# Design review: a minibinder against a bacterial four-helix bundle protein

The target is a bacterial four-helix bundle protein, possibly one domain of a longer chain.

Target sequence: MLSSFKDLVVWQKSMDLAVQIYSLCKKLPIDEQFGISTQMKRSVVSISSNIAEGFKRGGPKEFRQFLIIAQGSAAELESQILLCQRIFQIEI

The site is a mostly helical surface that mixes hydrophobic and charged side chains. The binder is a 64-residue minibinder that meets it with four strands and several loops.

Starting binder sequence: MIKSVRAFLIPLSDDDDDDDNFAFGLPFDDDGKAVVMKAPNGDLSDIEIEEFDSAEEFLEKYKK

Here is the predicted structure of the unmutated complex.
């Protein structure tokens, strides 16, 4: 029986993704530290935060609502990664 | 290496008004397992974990 959001594999994977995004952002030009880098960090942190908060609230309907937000944040992040690739011509 | 970022929220019930039965997946690319968390009866004590060998296998089962 799961007792914490830390036991959710989807949360664990979202945390691994966040580490990768922060590493990517270190490779971006310094003048982007307040632009797309900030946006990507916000989006990826939102994925894991909403999984955790949704689980902690304890009801499936509430959990689903937070997972909808996490899904939207994932879509935002994917768009930001694609933009980053086009602007800076880097592999992620 | 990040190849894609995808998250899926999939209803498990034929009833469009049933928000309590769902699967949530955050599959990654080819070399990682895709993992889905399911709440088949709308109860978080009943959460099930399902693993797939790839994102493609997950999408084949659950794609709309």
């Amino acid at each position: 029986m799961l007792s914490s959001f830390k036991d959710l594999v989807v949360w664990q994977k979202s945390m691994d993704l966040a580490v990768q995004i922060y590493s990517l952002c270190k490779k971006l030009p310094i003048d982007e530290q307040f632009g797309i880098s900030t946006q990507m960090k916000r989006s990826v942190v939102s994925i894991s935060s909403n999984i955790a908060e949704g689980f902690k609230r304890g009801g499936p309907k509430e959990f689903r609502q937070f997972l909808i937000i996490a899904q939207g944040s994932a879509a935002e992040l994917e768009s930001q990664i694609l933009l980053c690739q086009r602007i800076f011509q880097i592999e992620i | 290496m990040i190849k894609s970022v995808r998250a899926f929220l999939i209803p498990l019930s034929d009833d469009d008004d049933d928000d309590d039965n769902f699967a949530f997946g955050l599959p990654f690319d080819d070399d990682g397992k895709a993992v889905v968390m399911k709440a088949p009866n709308g109860d978080l004590s009943d959460i099930e974990i399902e693993e797939f060998d790839s994102a493609e296998e997950f999408l084949e089962k659950y794609k709309k």

Every structure and effect described here rests on a computed prediction of the interface, and nothing is measured.

## 1. V35->A, A39->L and I49->N

In binder strand 3, V35 touches target V9 and K13, while A39 has no steady contact. I49, in strand 4, rests on target V9.

Together the mutations give a predicted gain over the start and are carried forward. A35 adds target V10, L39 reaches target P60, and N49 hydrogen-bonds to the backbone of target D7 and V9. Binder D19 and D20 also form salt bridges with target K61. An amide plausibly suits exposed backbone better than isoleucine does, but the three mutations share the credit.

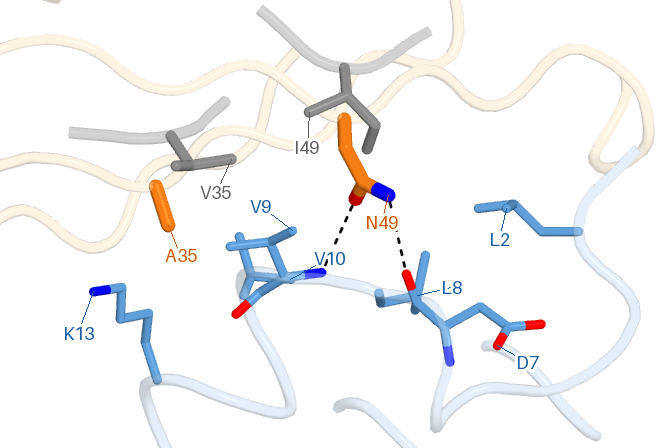
V35->A and I49->N near target D7, V9, V10 and K13, with old side chains gray, new ones orange and target residues blue. Here and below, any dashes link polar atoms that lie close in one sampled model; the description keeps to bonds found in a majority of the models.

## 2. A7->H

Binder A7, in strand 1, lies against target Q71 and hydrogen-bonds to it through the backbone.

Predicted affinity decreases relative to the best design so far, so alanine stays. H7 touches target Q71, A74 and A75 but loses the hydrogen bond, and both salt bridges to target K61 disappear. The ring probably holds the strand too far from the helix.

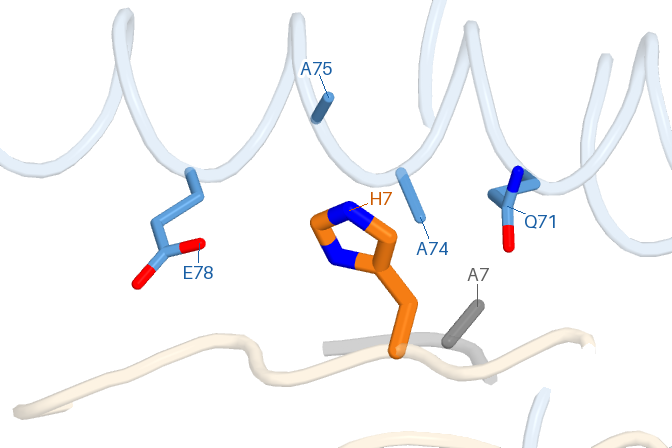
A7->H beside target Q71, A74, A75 and E78.

## 3. A23->V

Binder A23, in strand 2, makes no consistent contact with the target.

The calculation favors valine, which is kept. V23 has no steady contact either, but binder V5 now touches target L17, and binder D30 and K33 make polar contacts with target K13. The benefit may be indirect, since β-branched residues tend to stabilize strands.

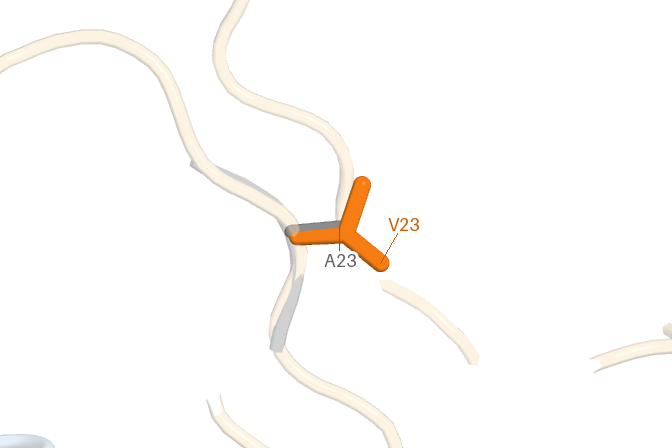
A23->V, with no target residue close enough to draw.

## 4. D19->A, D20->I and F24->A

Binder loop residues D19 and D20 pair with target K61 and touch target R64 and P60, respectively. F24, in strand 2, sits against target V10, I51 and L67.

The predicted loss is large, and the variant is dropped. It cannot be placed reliably on the target, so its contacts are unknown. Removing an aromatic anchor along with two complementary charges is a likely cause, though their effects cannot be separated.

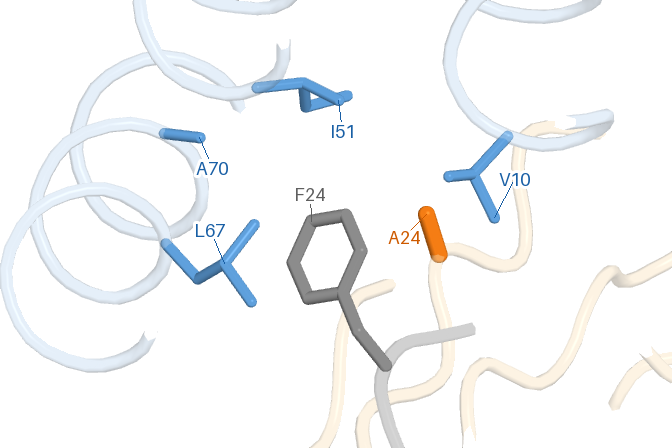
F24->A laid onto the earlier design's pose, near target V10, I51, L67 and A70.

## 5. D30->L, K33->L and E51->Y

In a binder loop, D30 forms a salt bridge with target K13 and a hydrogen bond with target Q20, while the K33 backbone bonds to the same lysine. Binder E51, in strand 4, touches target V9.

This combination is disfavored by the calculation and set aside. L30 meets target L17, L33 leans on target K13, and Y51 stays with target V9. The nonpolar contacts apparently do not repay the polar ones they replace.

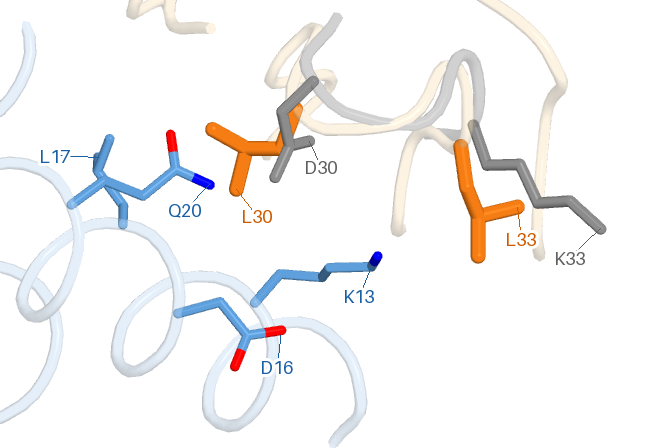
D30->L and K33->L near target K13, D16, L17 and Q20.

## 6. N49->M

Binder N49 ties strand 4 to the backbone of target D7 and V9.

Methionine brings a predicted loss and is not kept. It touches target L2, L8 and V9 but makes neither hydrogen bond, which suggests that polar pairing matters more here than hydrophobic coverage.

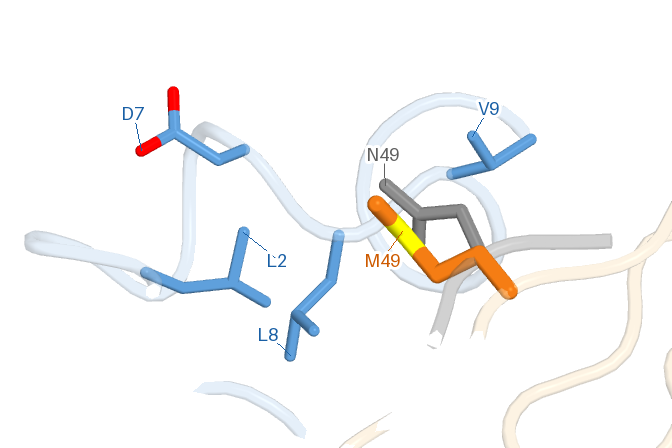
N49->M beside target L2, D7, L8 and V9.

## 7. N49->L

Leucine replaces the same binder asparagine, the hydrogen-bond partner of target D7 and V9, with a side chain of similar size.

Predicted affinity decreases, and N49 remains. L49 only grazes target L2, D7, L8 and V9, while binder D30 and K33 lose their polar contacts. As with methionine, the missing amide is the likely reason.

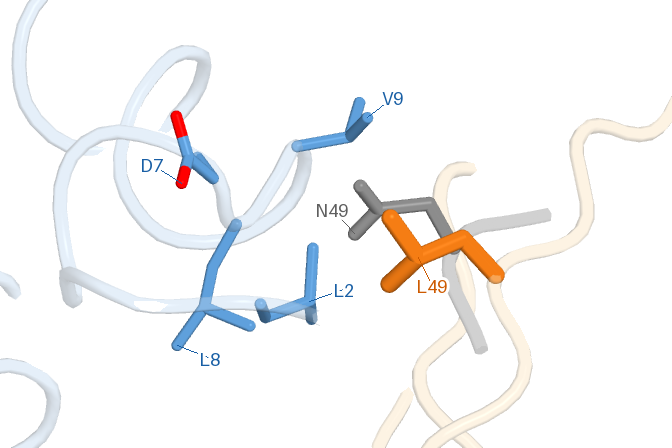
N49->L beside target L2, D7, L8 and V9.

## 8. P27->S

Binder P27 lies in strand 2 between L26 and F28 and has no steady target partner.

The result is a large predicted gain, making this the best design so far. S27 has no steady partner either, but binder L26 shifts from target V10 to K13 and S14, and binder I2 gains a backbone hydrogen bond with target I92. Proline lacks a backbone NH and restricts strand geometry, so serine may let the sheet settle better. The salt bridge from binder D30 to target K13 is lost, suggesting that it is dispensable.

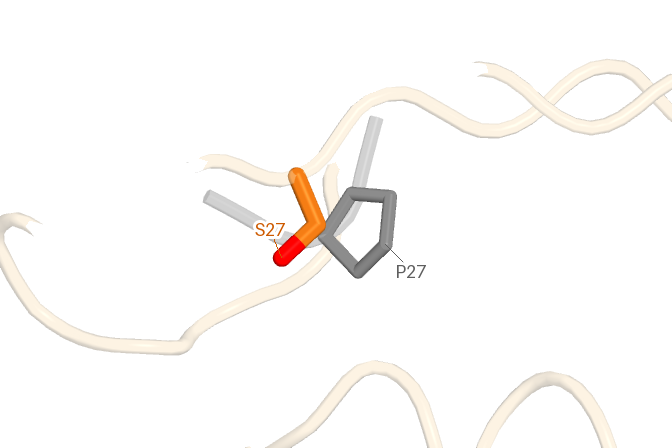
P27->S, with no target residue close enough to draw.

## 9. L26->F, F28->L and N49->K

In binder strand 2, L26 touches target K13 and S14, and F28 covers target K13, D16 and L17. Binder N49 bonds to the backbone of target D7 and V9.

The calculation strongly disfavors this variant, and it is discarded. F26 adds target V10 and I47, but L28 keeps only target L17, and K49 bonds only to target D7. Both salt bridges to target K61 also go. These losses may outweigh anything the larger residue at position 26 offers.

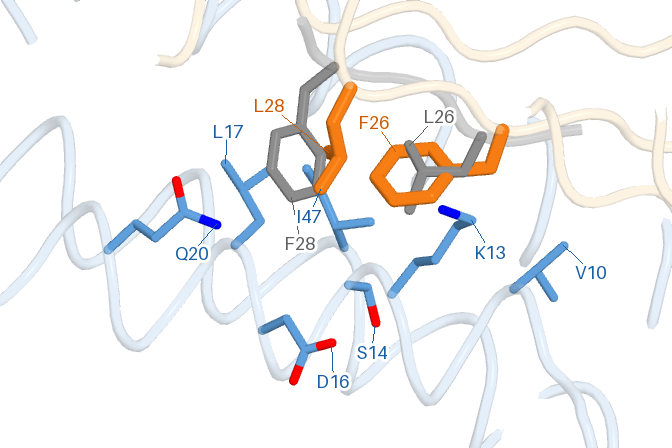
L26->F and F28->L near target V10, K13, S14, D16, L17 and I47.

## 10. L9->I, D19->L and L26->H

Binder L9, in strand 1, rests on target L67 and I68. Binder D19 engages target K61 and R64, and binder L26 touches target K13 and S14.

A predicted loss leaves the best design so far unchanged. I9 keeps the same partners, L19 retains target R64 without the salt bridge, and H26 bonds to the backbone of target V10 while leaving S14. The lost charge pair could contribute, as could poorer fit at either strand position.

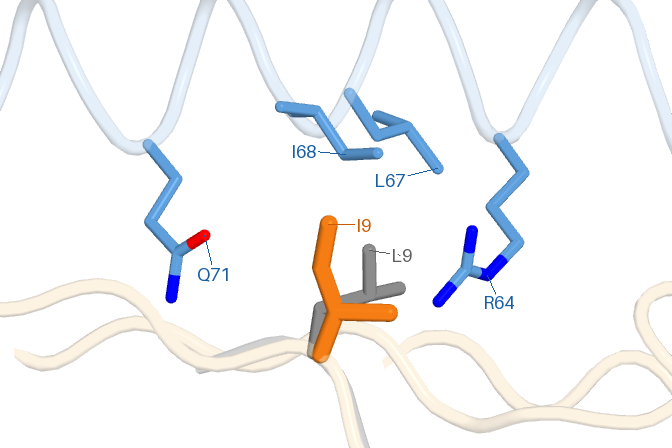
L9->I beside target R64, L67, I68 and Q71.

## 11. A7->I, L9->P and F28->L

In binder strand 1, A7 bonds to target Q71 and L9 contacts target L67 and I68. Binder F28 spans target K13, D16 and L17.

Predicted affinity decreases sharply, and none of the mutations is kept. No dependable binding arrangement emerges. Proline may break the strand, isoleucine may crowd position 7 as histidine seems to, and leucine offers less surface than phenylalanine.

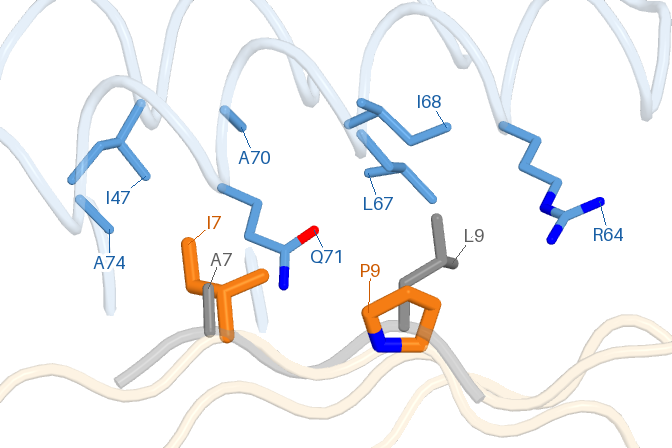
A7->I and L9->P with target L67, I68, Q71 and A74.

## 12. F8->Y

Binder F8, in strand 1, only brushes target Q71.

Predicted affinity is essentially unchanged, so F8 stays. Y8 is just as peripheral, probably leaving its hydroxyl little to do. Binder V5 and R6 gain polar contacts with target E78, without a clear computed benefit.

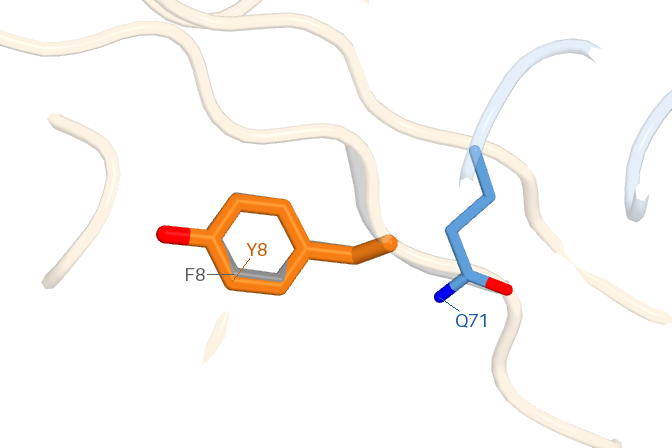
F8->Y beside target Q71.

## 13. M1->Y, I2->V and M37->R

At the binder's N-terminus, M1 touches target E91 and I92, while I2 meets target Q20 and pairs with the backbone of target I92. Binder M37, in strand 3, lies against target V10 and F63.

A large predicted loss rules the variant out. Y1 contacts target K27, I90 and I92, and V2 touches target L17 and Q20 without the backbone bond. R37 finds no steady partner, and the salt bridges to target K61 vanish. A charge facing a hydrophobic patch is a plausible cause, but it is not tested alone.

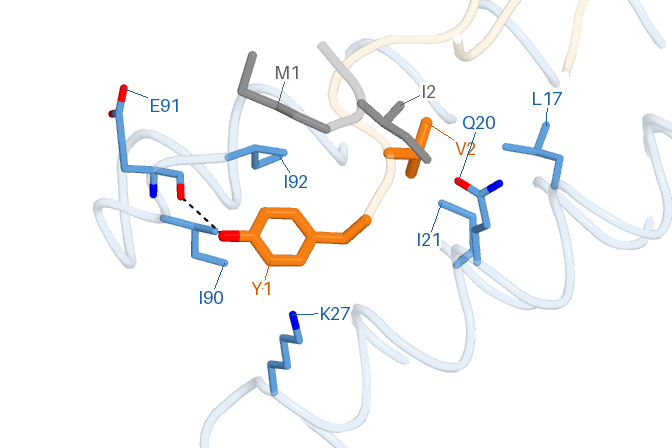
M1->Y and I2->V near target L17, Q20, K27, I90 and I92.

## 14. S4->I

Binder S4, in the loop before strand 1, makes glancing contact with target E78.

The calculation is about neutral, and serine is retained. I4 remains marginal, apparently finding no hydrophobic surface to use. Binder D20 loses its salt bridge with target K61, so that pair alone may matter little.

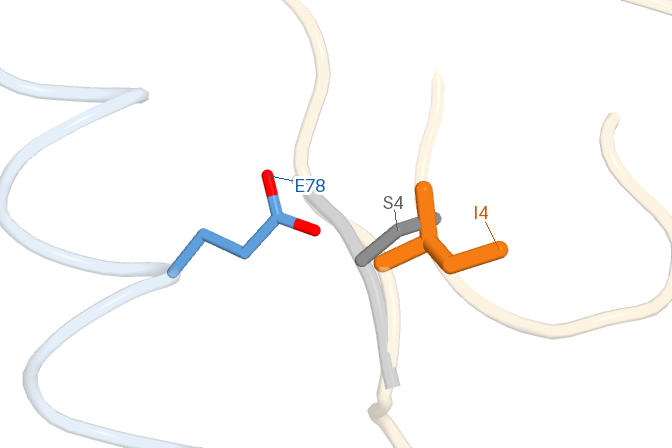
S4->I beside target E78.

## 15. V36->I, L44->F and E50->Q

Binder loop residue L44 nestles against target G58, G59, P60 and F63. V36, in binder strand 3, skims target V9 and V10, and E50, in strand 4, skims target V9.

Predicted affinity decreases greatly, so all three mutations are dropped. F44 keeps its partners and adds target F55, I36 stays marginal, and Q50 has no steady contact. The distant backbone bond between binder I2 and target I92 is lost, while new salt bridges form with target K13. These contacts do not readily explain so large a loss.

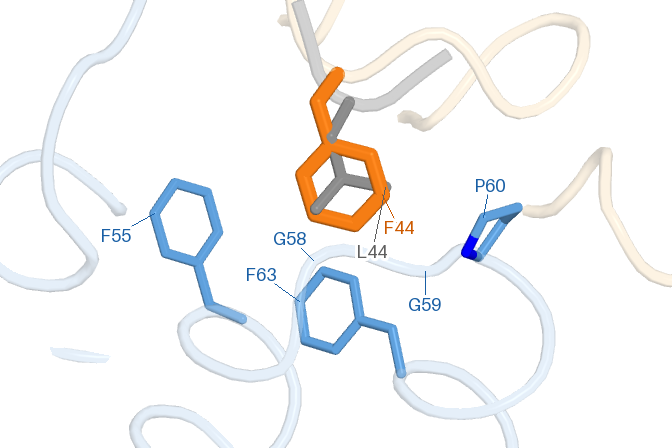
L44->F beside target F55, G58, G59, P60 and F63.

## 16. L26->Q, D30->S and G42->I

Binder L26, in strand 2, contacts target K13 and S14. In the binder's loops, D30 now has no steady partner, and G42 lightly touches target P60.

The variant is heavily disfavored by the calculation and is not adopted. Its position on the target is uncertain. Glutamine may weaken the strand's nonpolar face, and isoleucine may strain a turn that needs glycine.

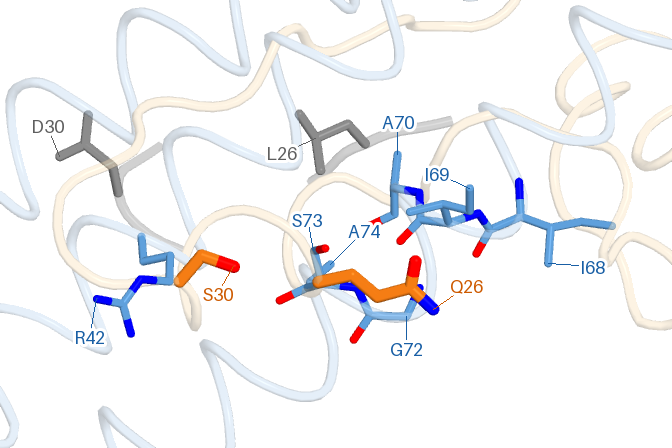
L26->Q and D30->S laid onto the earlier design's pose, with target R42, I68, I69 and S73 among the residues drawn.

## The best design and what the target favors

The best design overall comes from variant 8 and carries A23->V, P27->S, V35->A, A39->L and I49->N. It shows a large predicted gain over the start, with a confidently modelled interface.

Final binder sequence: MIKSVRAFLIPLSDDDDDDDNFVFGLSFDDDGKAAVMKLPNGDLSDIENEEFDSAEEFLEKYKK

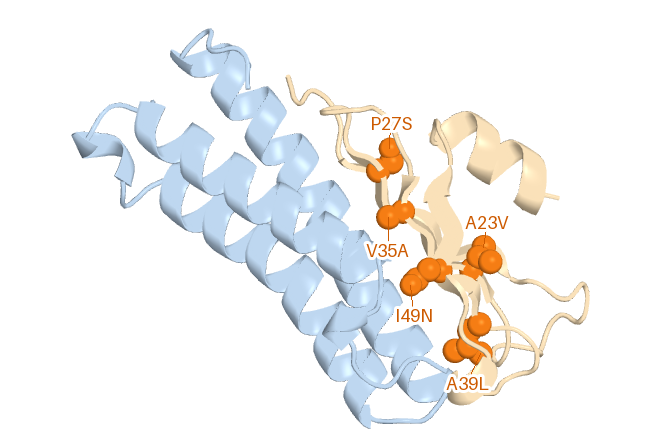
The final complex, with the target pale blue, the binder pale orange and side chains that differ from the start as orange spheres.

The predictions favor a hydrophobic sheet face laid across the target's helices. Binder L9, F22 and F24 gather around target L67, while binder V5, L26 and F28 cover the stretch from target K13 to L17. Binder M37, L39 and L44 surround target F63. Support for these side chains comes from modelled contacts and combined mutations, so their individual worth is uncertain. The same holds for an acidic binder loop near target K61.

Single mutations give firmer guidance. The calculation prefers a small residue at binder position 7, beside target Q71, and asparagine at position 49 to bond with the backbone of target D7 and V9. It also prefers valine at binder position 23 and especially serine over proline at 27, probably for strand shape. Binder positions 4 and 8 tolerate the changes tried.

The predictions argue against bulk at binder position 7, hydrophobic replacements at 49 and proline within the contacting strands. They also disfavor combinations that remove the rings at 24 or 28, put polar side chains at 26 or 37, or enlarge L44.